The target is the tail assembly chaperone from Anatolevirus, or possibly one domain of it.

Target sequence: MAMATKTDKTDEYDFDAWSDSDEEKAIEAVATSIKVPHIIVENSFVGRFPSGQIVKVPLRVPVEIADIADQETNPVDQLRAILDKLGDKKATETILSQGLLETVAFANSYFMTIQKIAGASLPQSSGPLA

Starting minibinder sequence: SREELRRRAESLRERFRKRRRYFRELREKEGRPFSYEEFKRFLKEALSEVGLAEPFRLTDEQYEQLYLAARFDIDWFVDEFERFLDRFVEAHA

The predicted pose of the binder on its target:
């Protein structure tokens, strides 16, 4: 029995064989593996990162906190500004220790949830007008 | 009537689209986003002027939630409100 060493084939990269199809498949596989599942508990958005760490963010944010986050254009920076202003040092530090793509996914999910809540807060179309 | 309701909804859509442009210009030219008070005043006045203030009476919490979402994405707010108006007109047909 020949015992193959860990150095035999693991460090070789074939840059010349890489196709657009290979890239599309690899990107999709990475995107699928980057997940931050979340739940909603009362007024809290709760996400679990691949590290096992939990981040909890309030869904009701004081208006003055939202106004101060006005210079940020992307969801990650907006979320970080909100958490920093709320004084949640643990949540801020936890997010900063996570992968960038996981943090983007978490922040996008959070703001999409904010949008869904806001839309559900609009008056019911079947109200007293009928 | 359904026709009158549709006219009010169309008027409201145009007001929202004009306000979206104004808020974008405010950010671009003055370096500041719209505030909660600007947003709340606009929404209340727009609903009142088209005769929809009573059916769409919003609580302070609802104004705050809409503001937070609109601050994140003003295009979402305009689009969502237009979809809401479509559902509202349809339900009263």

All structures and all shifts in binding described here are computed predictions, and none has been checked by measurement.

With F34N, L66Y and R71S in place, the binder is predicted to underperform the reference, meaning the best design so far, here the starting sequence. The changes make a loop residue of the binder polar and, in its helix 3, swap a leucine for a larger aromatic and remove a positive charge. Neither sequence has a reliable modelled position on the target, so contacts cannot explain the difference.

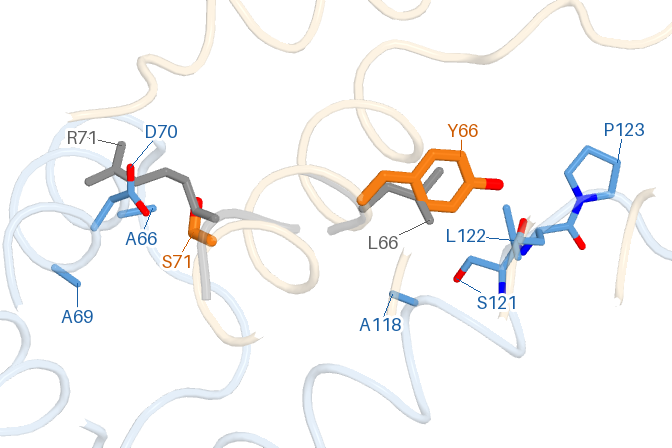
Binder changes R71S and L66Y are shown with target Ala66, Asp70, Ala118 and Leu122, with old side chains in gray, new ones in orange and target residues in blue. In every panel, a dashed line is a polar contact in that particular model; the text follows the consensus of the predictions, so the two can differ.

The design carrying Y67Q, A69Y and F88D is a predicted regression from the reference. Binder helix 3 loses one aromatic ring and gains another, while helix 4 trades a ring for a carboxylate. Aspartate generally suits helices poorly, but the placement on the target is uncertain and no single change can be blamed.

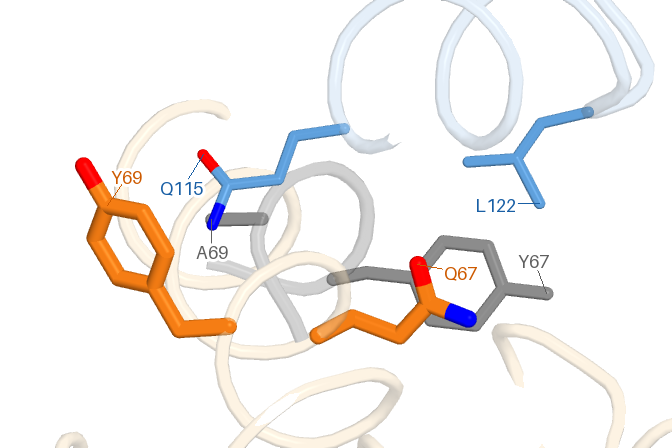
Binder changes A69Y and Y67Q are shown with target Gln115 and Leu122, with the old binder laid onto the new pose.

With R71Q and F88E, the binder is expected to hold the target less firmly. Removing a positive charge from helix 3 and adding a negative one to helix 4 could be unfavorable against a target that is acidic overall, although no dependable complex supports this inference.

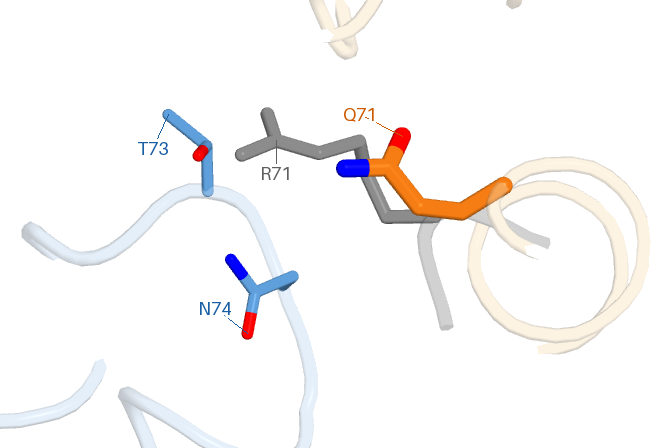
Binder change R71Q is shown with target Thr73 and Asn74, with the old binder superposed on the new pose.

Together, S35W and D73Y are predicted to weaken binding. Both put large aromatics in place of small polar residues in binder loops. Such rings can bury considerable surface when they meet a suitable partner, but here the binder still finds no well-defined site.

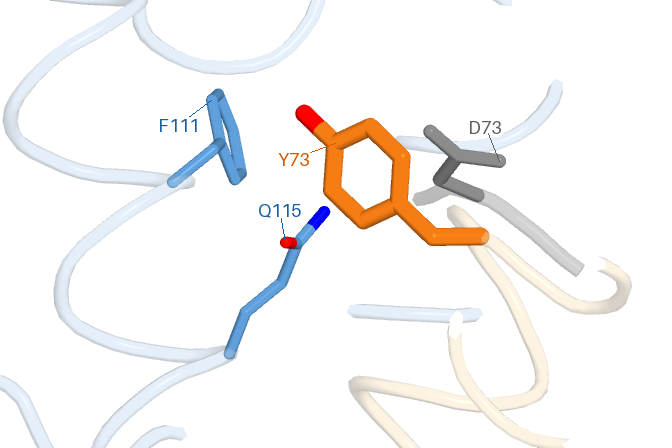
Binder change D73Y is shown with target Phe111 and Gln115.

With E80P and R87G in place, the modelled binder falls behind the reference. Both lie in binder helix 4. Proline lacks the backbone NH needed for helical hydrogen bonding and glycine adds flexibility, so a less stable helix is a plausible cause. There are no trustworthy contacts against which to check it.

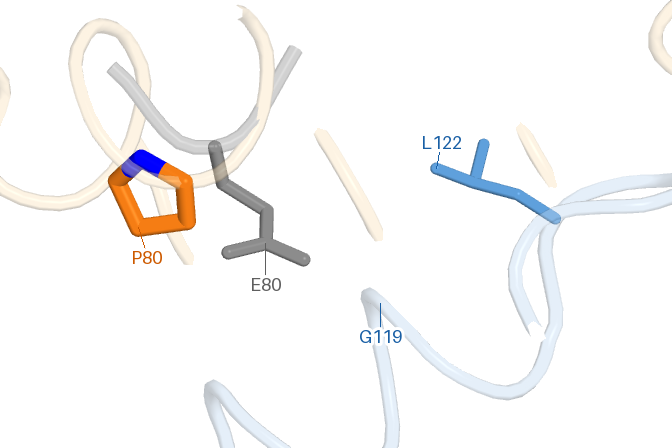
Binder change E80P is shown with target Gly119 and Leu122.

For L68D with A69E, the prediction is a step down from the reference. Adjacent nonpolar residues in binder helix 3 become acidic, and burying them would carry a desolvation cost. Whether they are buried is unknown, because the docking remains unresolved.

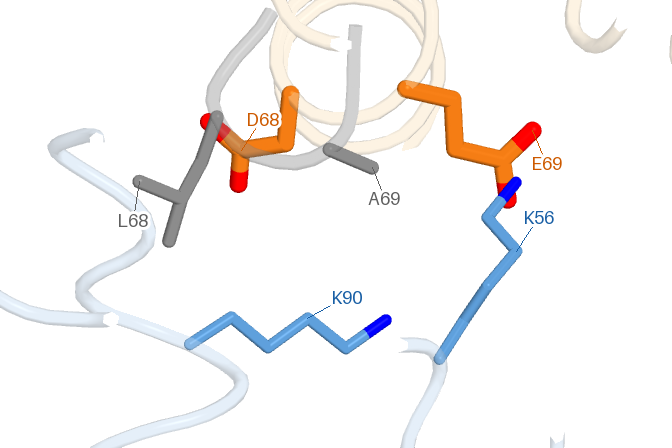
Binder changes A69E and L68D are shown with target Lys56 and Lys90, with the old binder overlaid on the new pose.

With L66H and R71A, the binder has a looser predicted hold on the target. In helix 3, a leucine becomes a more polar ring and a long charged side chain shrinks to a methyl group. Neither change can be tied to a particular contact.

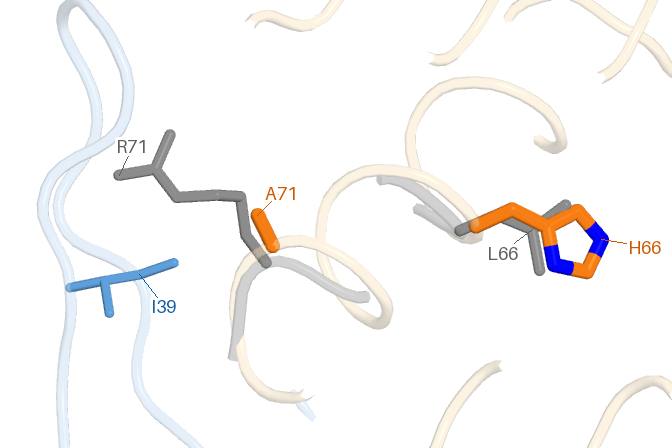
Binder changes R71A and L66H are shown with target Ile39, with the old binder laid onto the new pose.

E80Q alone weakens computed binding. This conservative change in binder helix 4 removes a negative charge while keeping the side chain's size. Making the binder less acidic is evidently not sufficient, and the uncertain complex gives no reason for the decline.

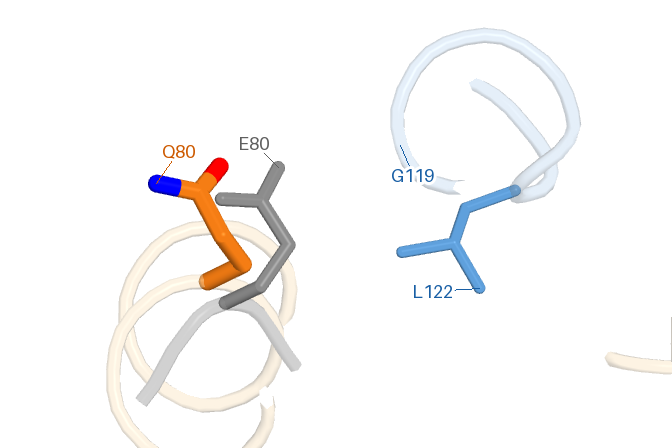
Binder change E80Q is shown with target Gly119 and Leu122.

With L68K in place, the binder is expected to do worse than the reference. Lysine puts a positive charge where the earlier aspartate put a negative one. Both designs lose ground, which suggests that this helix 3 position dislikes charge, although the aspartate came with a second change and neither design docks convincingly.

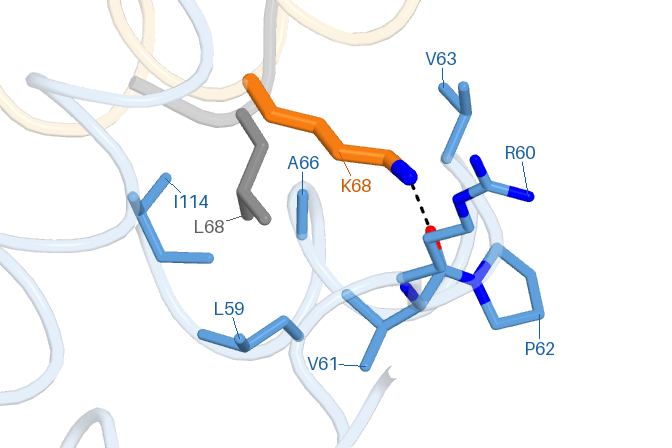
Binder change L68K is shown with target Leu59, Arg60, Val61, Ala66 and Ile114.

The design combining P55A, E64R and R71Q is a computed regression. It frees a binder loop from the constraint of proline, reverses one charge in helix 3 and neutralizes another. With no settled arrangement of the two chains, these effects cannot be separated.

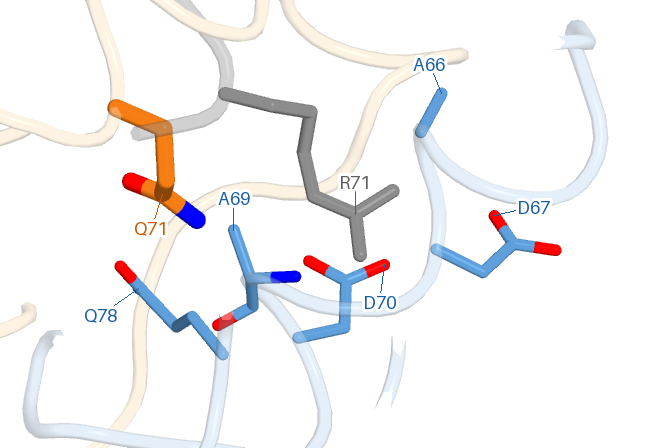
Binder change R71Q is shown with target Ala66, Asp67, Asp70 and Gln78.

With E61K, E80F and H92F, the binder is predicted to grip the target less tightly. Helix 3 undergoes a charge reversal and helix 4 gains two phenylalanines, one near the end of the chain. The added hydrophobic surface does not produce a credible interface.

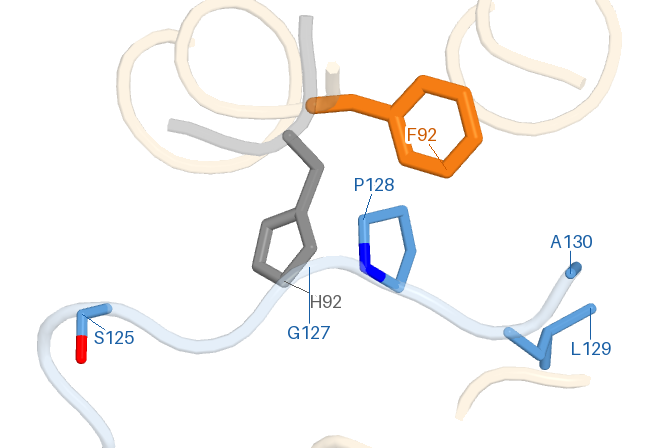
Binder change H92F is shown with target Ser125, Pro128 and Leu129.

Q65A reduces predicted binding. Alanine favors helices, so damage to binder helix 3 is an unlikely cause. The lost side-chain reach may matter, but the partners of this position cannot be identified in either model.

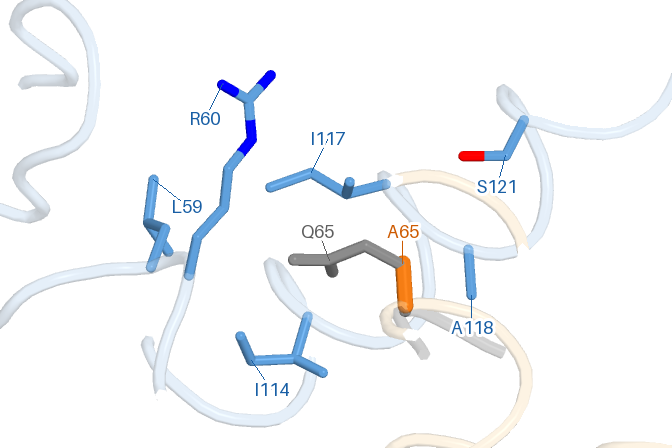
Binder change Q65A is shown with target Leu59, Arg60, Ile114, Ile117 and Ala118.

With A69N in place, the binder underperforms the reference in the prediction. Asparagine is more polar than alanine and less suited to a helix. Like the tyrosine and glutamate tried at this helix 3 position, it is also larger, so limited room is possible, though no reliable contacts show it.

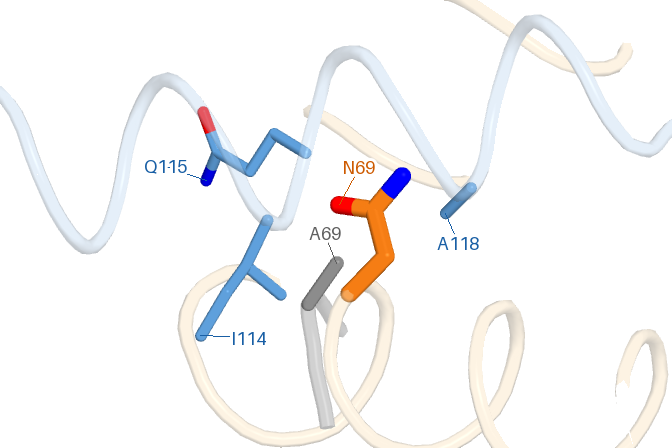
Binder change A69N is shown with target Ile114, Gln115 and Ala118.

R71Q, now on its own, is a predicted regression from the reference. This isolates a change previously seen only in combinations: a neutral amide at this helix 3 position is unfavorable in the starting binder. The placement is again too uncertain to say why.

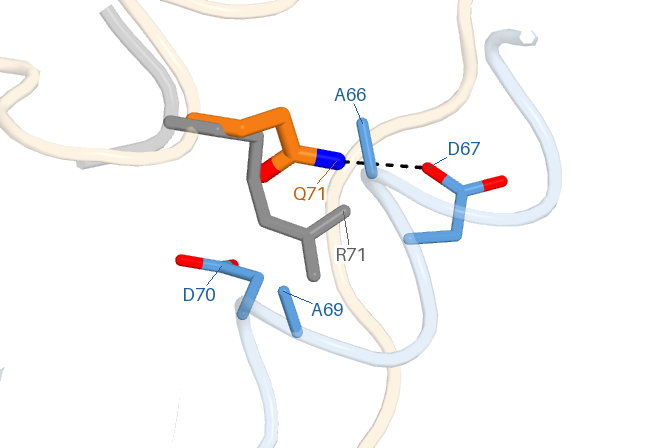
Binder change R71Q is shown with target Ala66, Asp67, Ala69 and Asp70.

With P55I, the modelled binder holds the target less firmly. Isoleucine adds a branched hydrophobic side chain to a binder loop and releases its backbone, but the contacts offer no explanation. No change has been kept so far, and the starting sequence remains the reference.

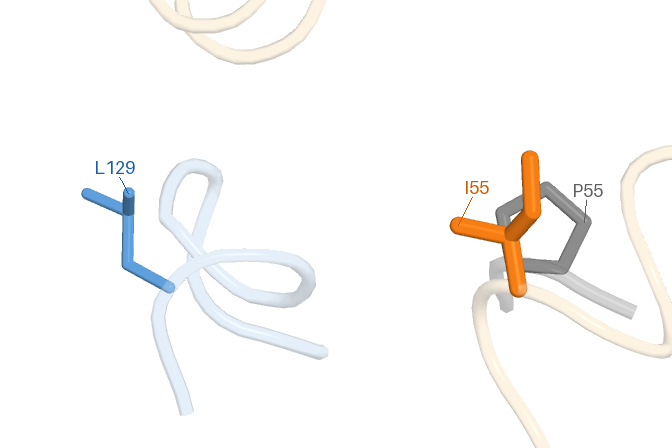
Binder change P55I is shown with target Leu129.

Q65W and F72I together improve predicted binding by a large margin. The binder now takes a well-defined position on the target. Binder Trp65, in helix 3, lies against target Leu59 and Arg60 in a loop and Ile114, Ile117 and Ala118 in a helix. Binder Ile72, two turns farther along, meets target Phe111 and Ile114.

This patch is largely nonpolar, and a broad indole ring can plausibly span its loop and helix in a way that neither glutamine nor alanine can. The branched isoleucine extends the hydrophobic contact along the same target helix. Neither change is tested alone, so the gain belongs to the pair. Both are carried forward in the new reference.

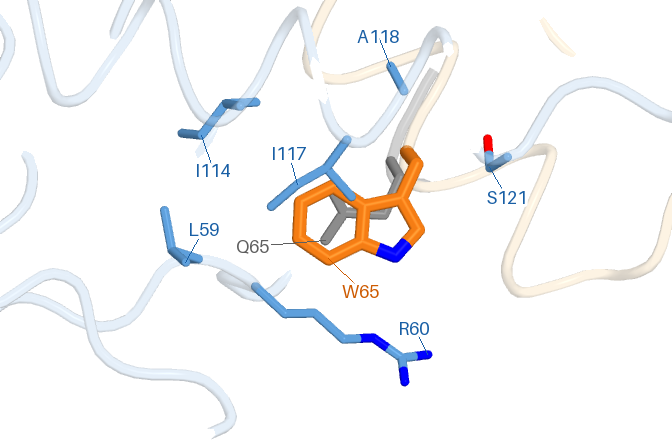
Binder change Q65W is shown with target Leu59, Arg60, Ile114, Ile117, Ala118 and Ser121.

With R71M in place, the binder is predicted to outperform this reference. Binder Arg71 forms salt bridges with target Asp67 and Asp70, rests against Asp67 and hydrogen-bonds to the backbone of target Ala66 and Asp67. Met71 gives up those polar interactions, instead lying against all three residues and forming a backbone-to-backbone hydrogen bond with target Asp70.

Neighboring contacts shift too. Binder Pro33 reaches target Asp67, binder Pro55 reaches target Leu129, and binder Ile72 gains a backbone hydrogen bond to target Gln78. Binder Tyr67 loses its hydrogen bond to target Asp67, and binder Leu68 loses contact with target Ala66.

Salt bridges exposed to water often contribute little, and the long, flexible methionine may let the chains fit together better. Charge removal alone is an unlikely explanation, since the serine, alanine and glutamine designs all fare worse, albeit in the starting background. R71M is kept.

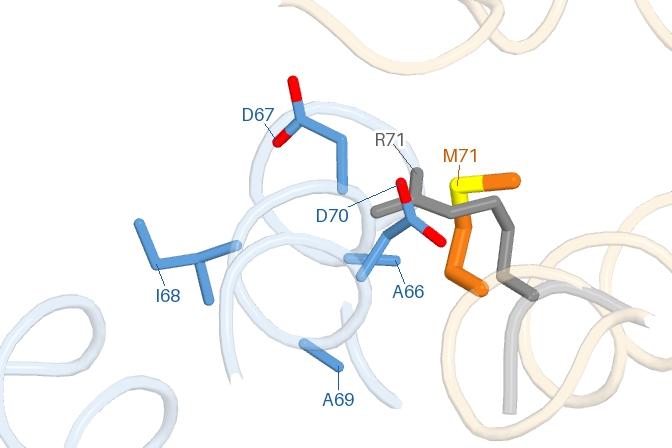
Binder change R71M is shown with target Ala66, Asp67, Ile68, Ala69 and Asp70.

For P55K, the prediction is essentially no change from the reference. Binder Lys55 touches target Leu129 as the proline does, presumably through the hydrocarbon part of its side chain, and gains no charged partner. Nearby, binder Leu58 loses its contact with target Pro123, with little apparent cost. The reference keeps Pro55.

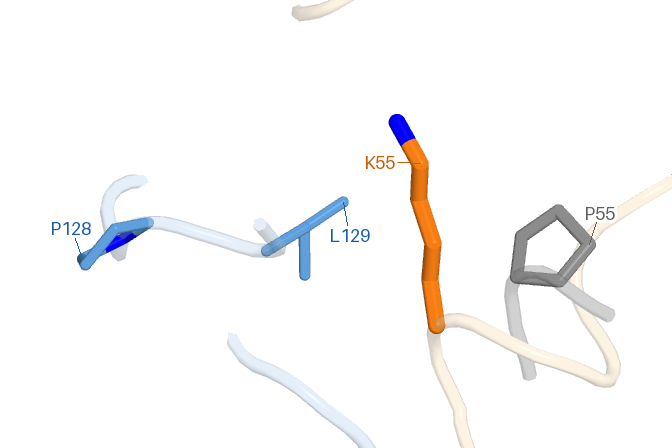
Binder change P55K is shown with target Pro128 and Leu129.

With F56I, Q62A and L68T, the binder is expected to hold the target more firmly. In the binder loop, Phe56 only grazes target Pro123, and Ile56 makes no persistent contact. In helix 3, Ala62 stays against target Ser121 but lacks the hydrogen bond that Gln62 makes to its backbone. Binder Thr68 keeps the leucine's contact with target Val61, gives up target Ile114 and picks up target Ala66.

All three side chains become smaller, which may ease crowding, and threonine avoids the charge that aspartate and lysine brought to position 68. The contacts do not clearly account for the gain, however, and no one change can be credited. All three are retained.

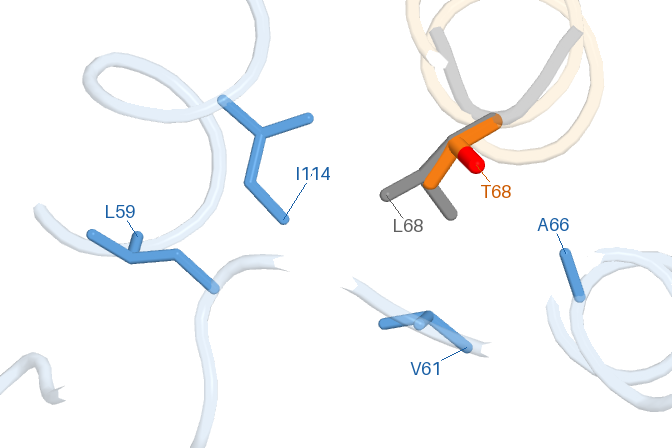
Binder change L68T is shown with target Leu59, Val61, Ala66 and Ile114.

This design is the best overall. It carries F56I, Q62A, Q65W, L68T, R71M and F72I, has a confidently modelled interface, and is predicted to bind far better than the starting sequence.

Final sequence: SREELRRRAESLRERFRKRRRYFRELREKEGRPFSYEEFKRFLKEALSEVGLAEPIRLTDEAYEWLYTAAMIDIDWFVDEFERFLDRFVEAHA

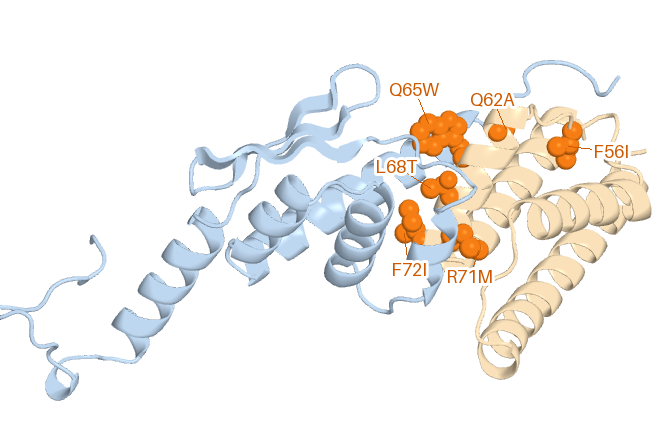
The whole final complex is shown with the target in pale blue, the binder in pale orange and the side chains that differ from the start as orange spheres.

The predictions favor a binder whose helix 3 covers the target's nonpolar patch around Leu59, Phe111, Ile114, Ile117 and Ala118, with a large aromatic at binder position 65 paired with a branched aliphatic at 72. They favor a long nonpolar side chain at 71, against target Ala66, Asp67 and Asp70, and accommodate small uncharged residues at 62 and 68. Binder Leu66, Trp76, Phe81, Phe84 and Phe88 extend the modelled hydrophobic surface across target Ala118, Leu122, Pro123 and Leu129. Charged residues complement this surface, with binder Glu61 and Glu64 pairing with target Arg60 and binder Arg27 with target Asp70, although their individual value is untested.

The predictions disfavor alanine at binder position 65, charge at 68, asparagine at 69 and glutamine at 71 or 80, and, in combined changes, acidic residues at 88 and helix breakers in helix 4. These cautions are tentative, since they come from designs with no reliable placement. Overall, the models favor well-fitted nonpolar packing on this target, even where it costs a salt bridge or a hydrogen bond.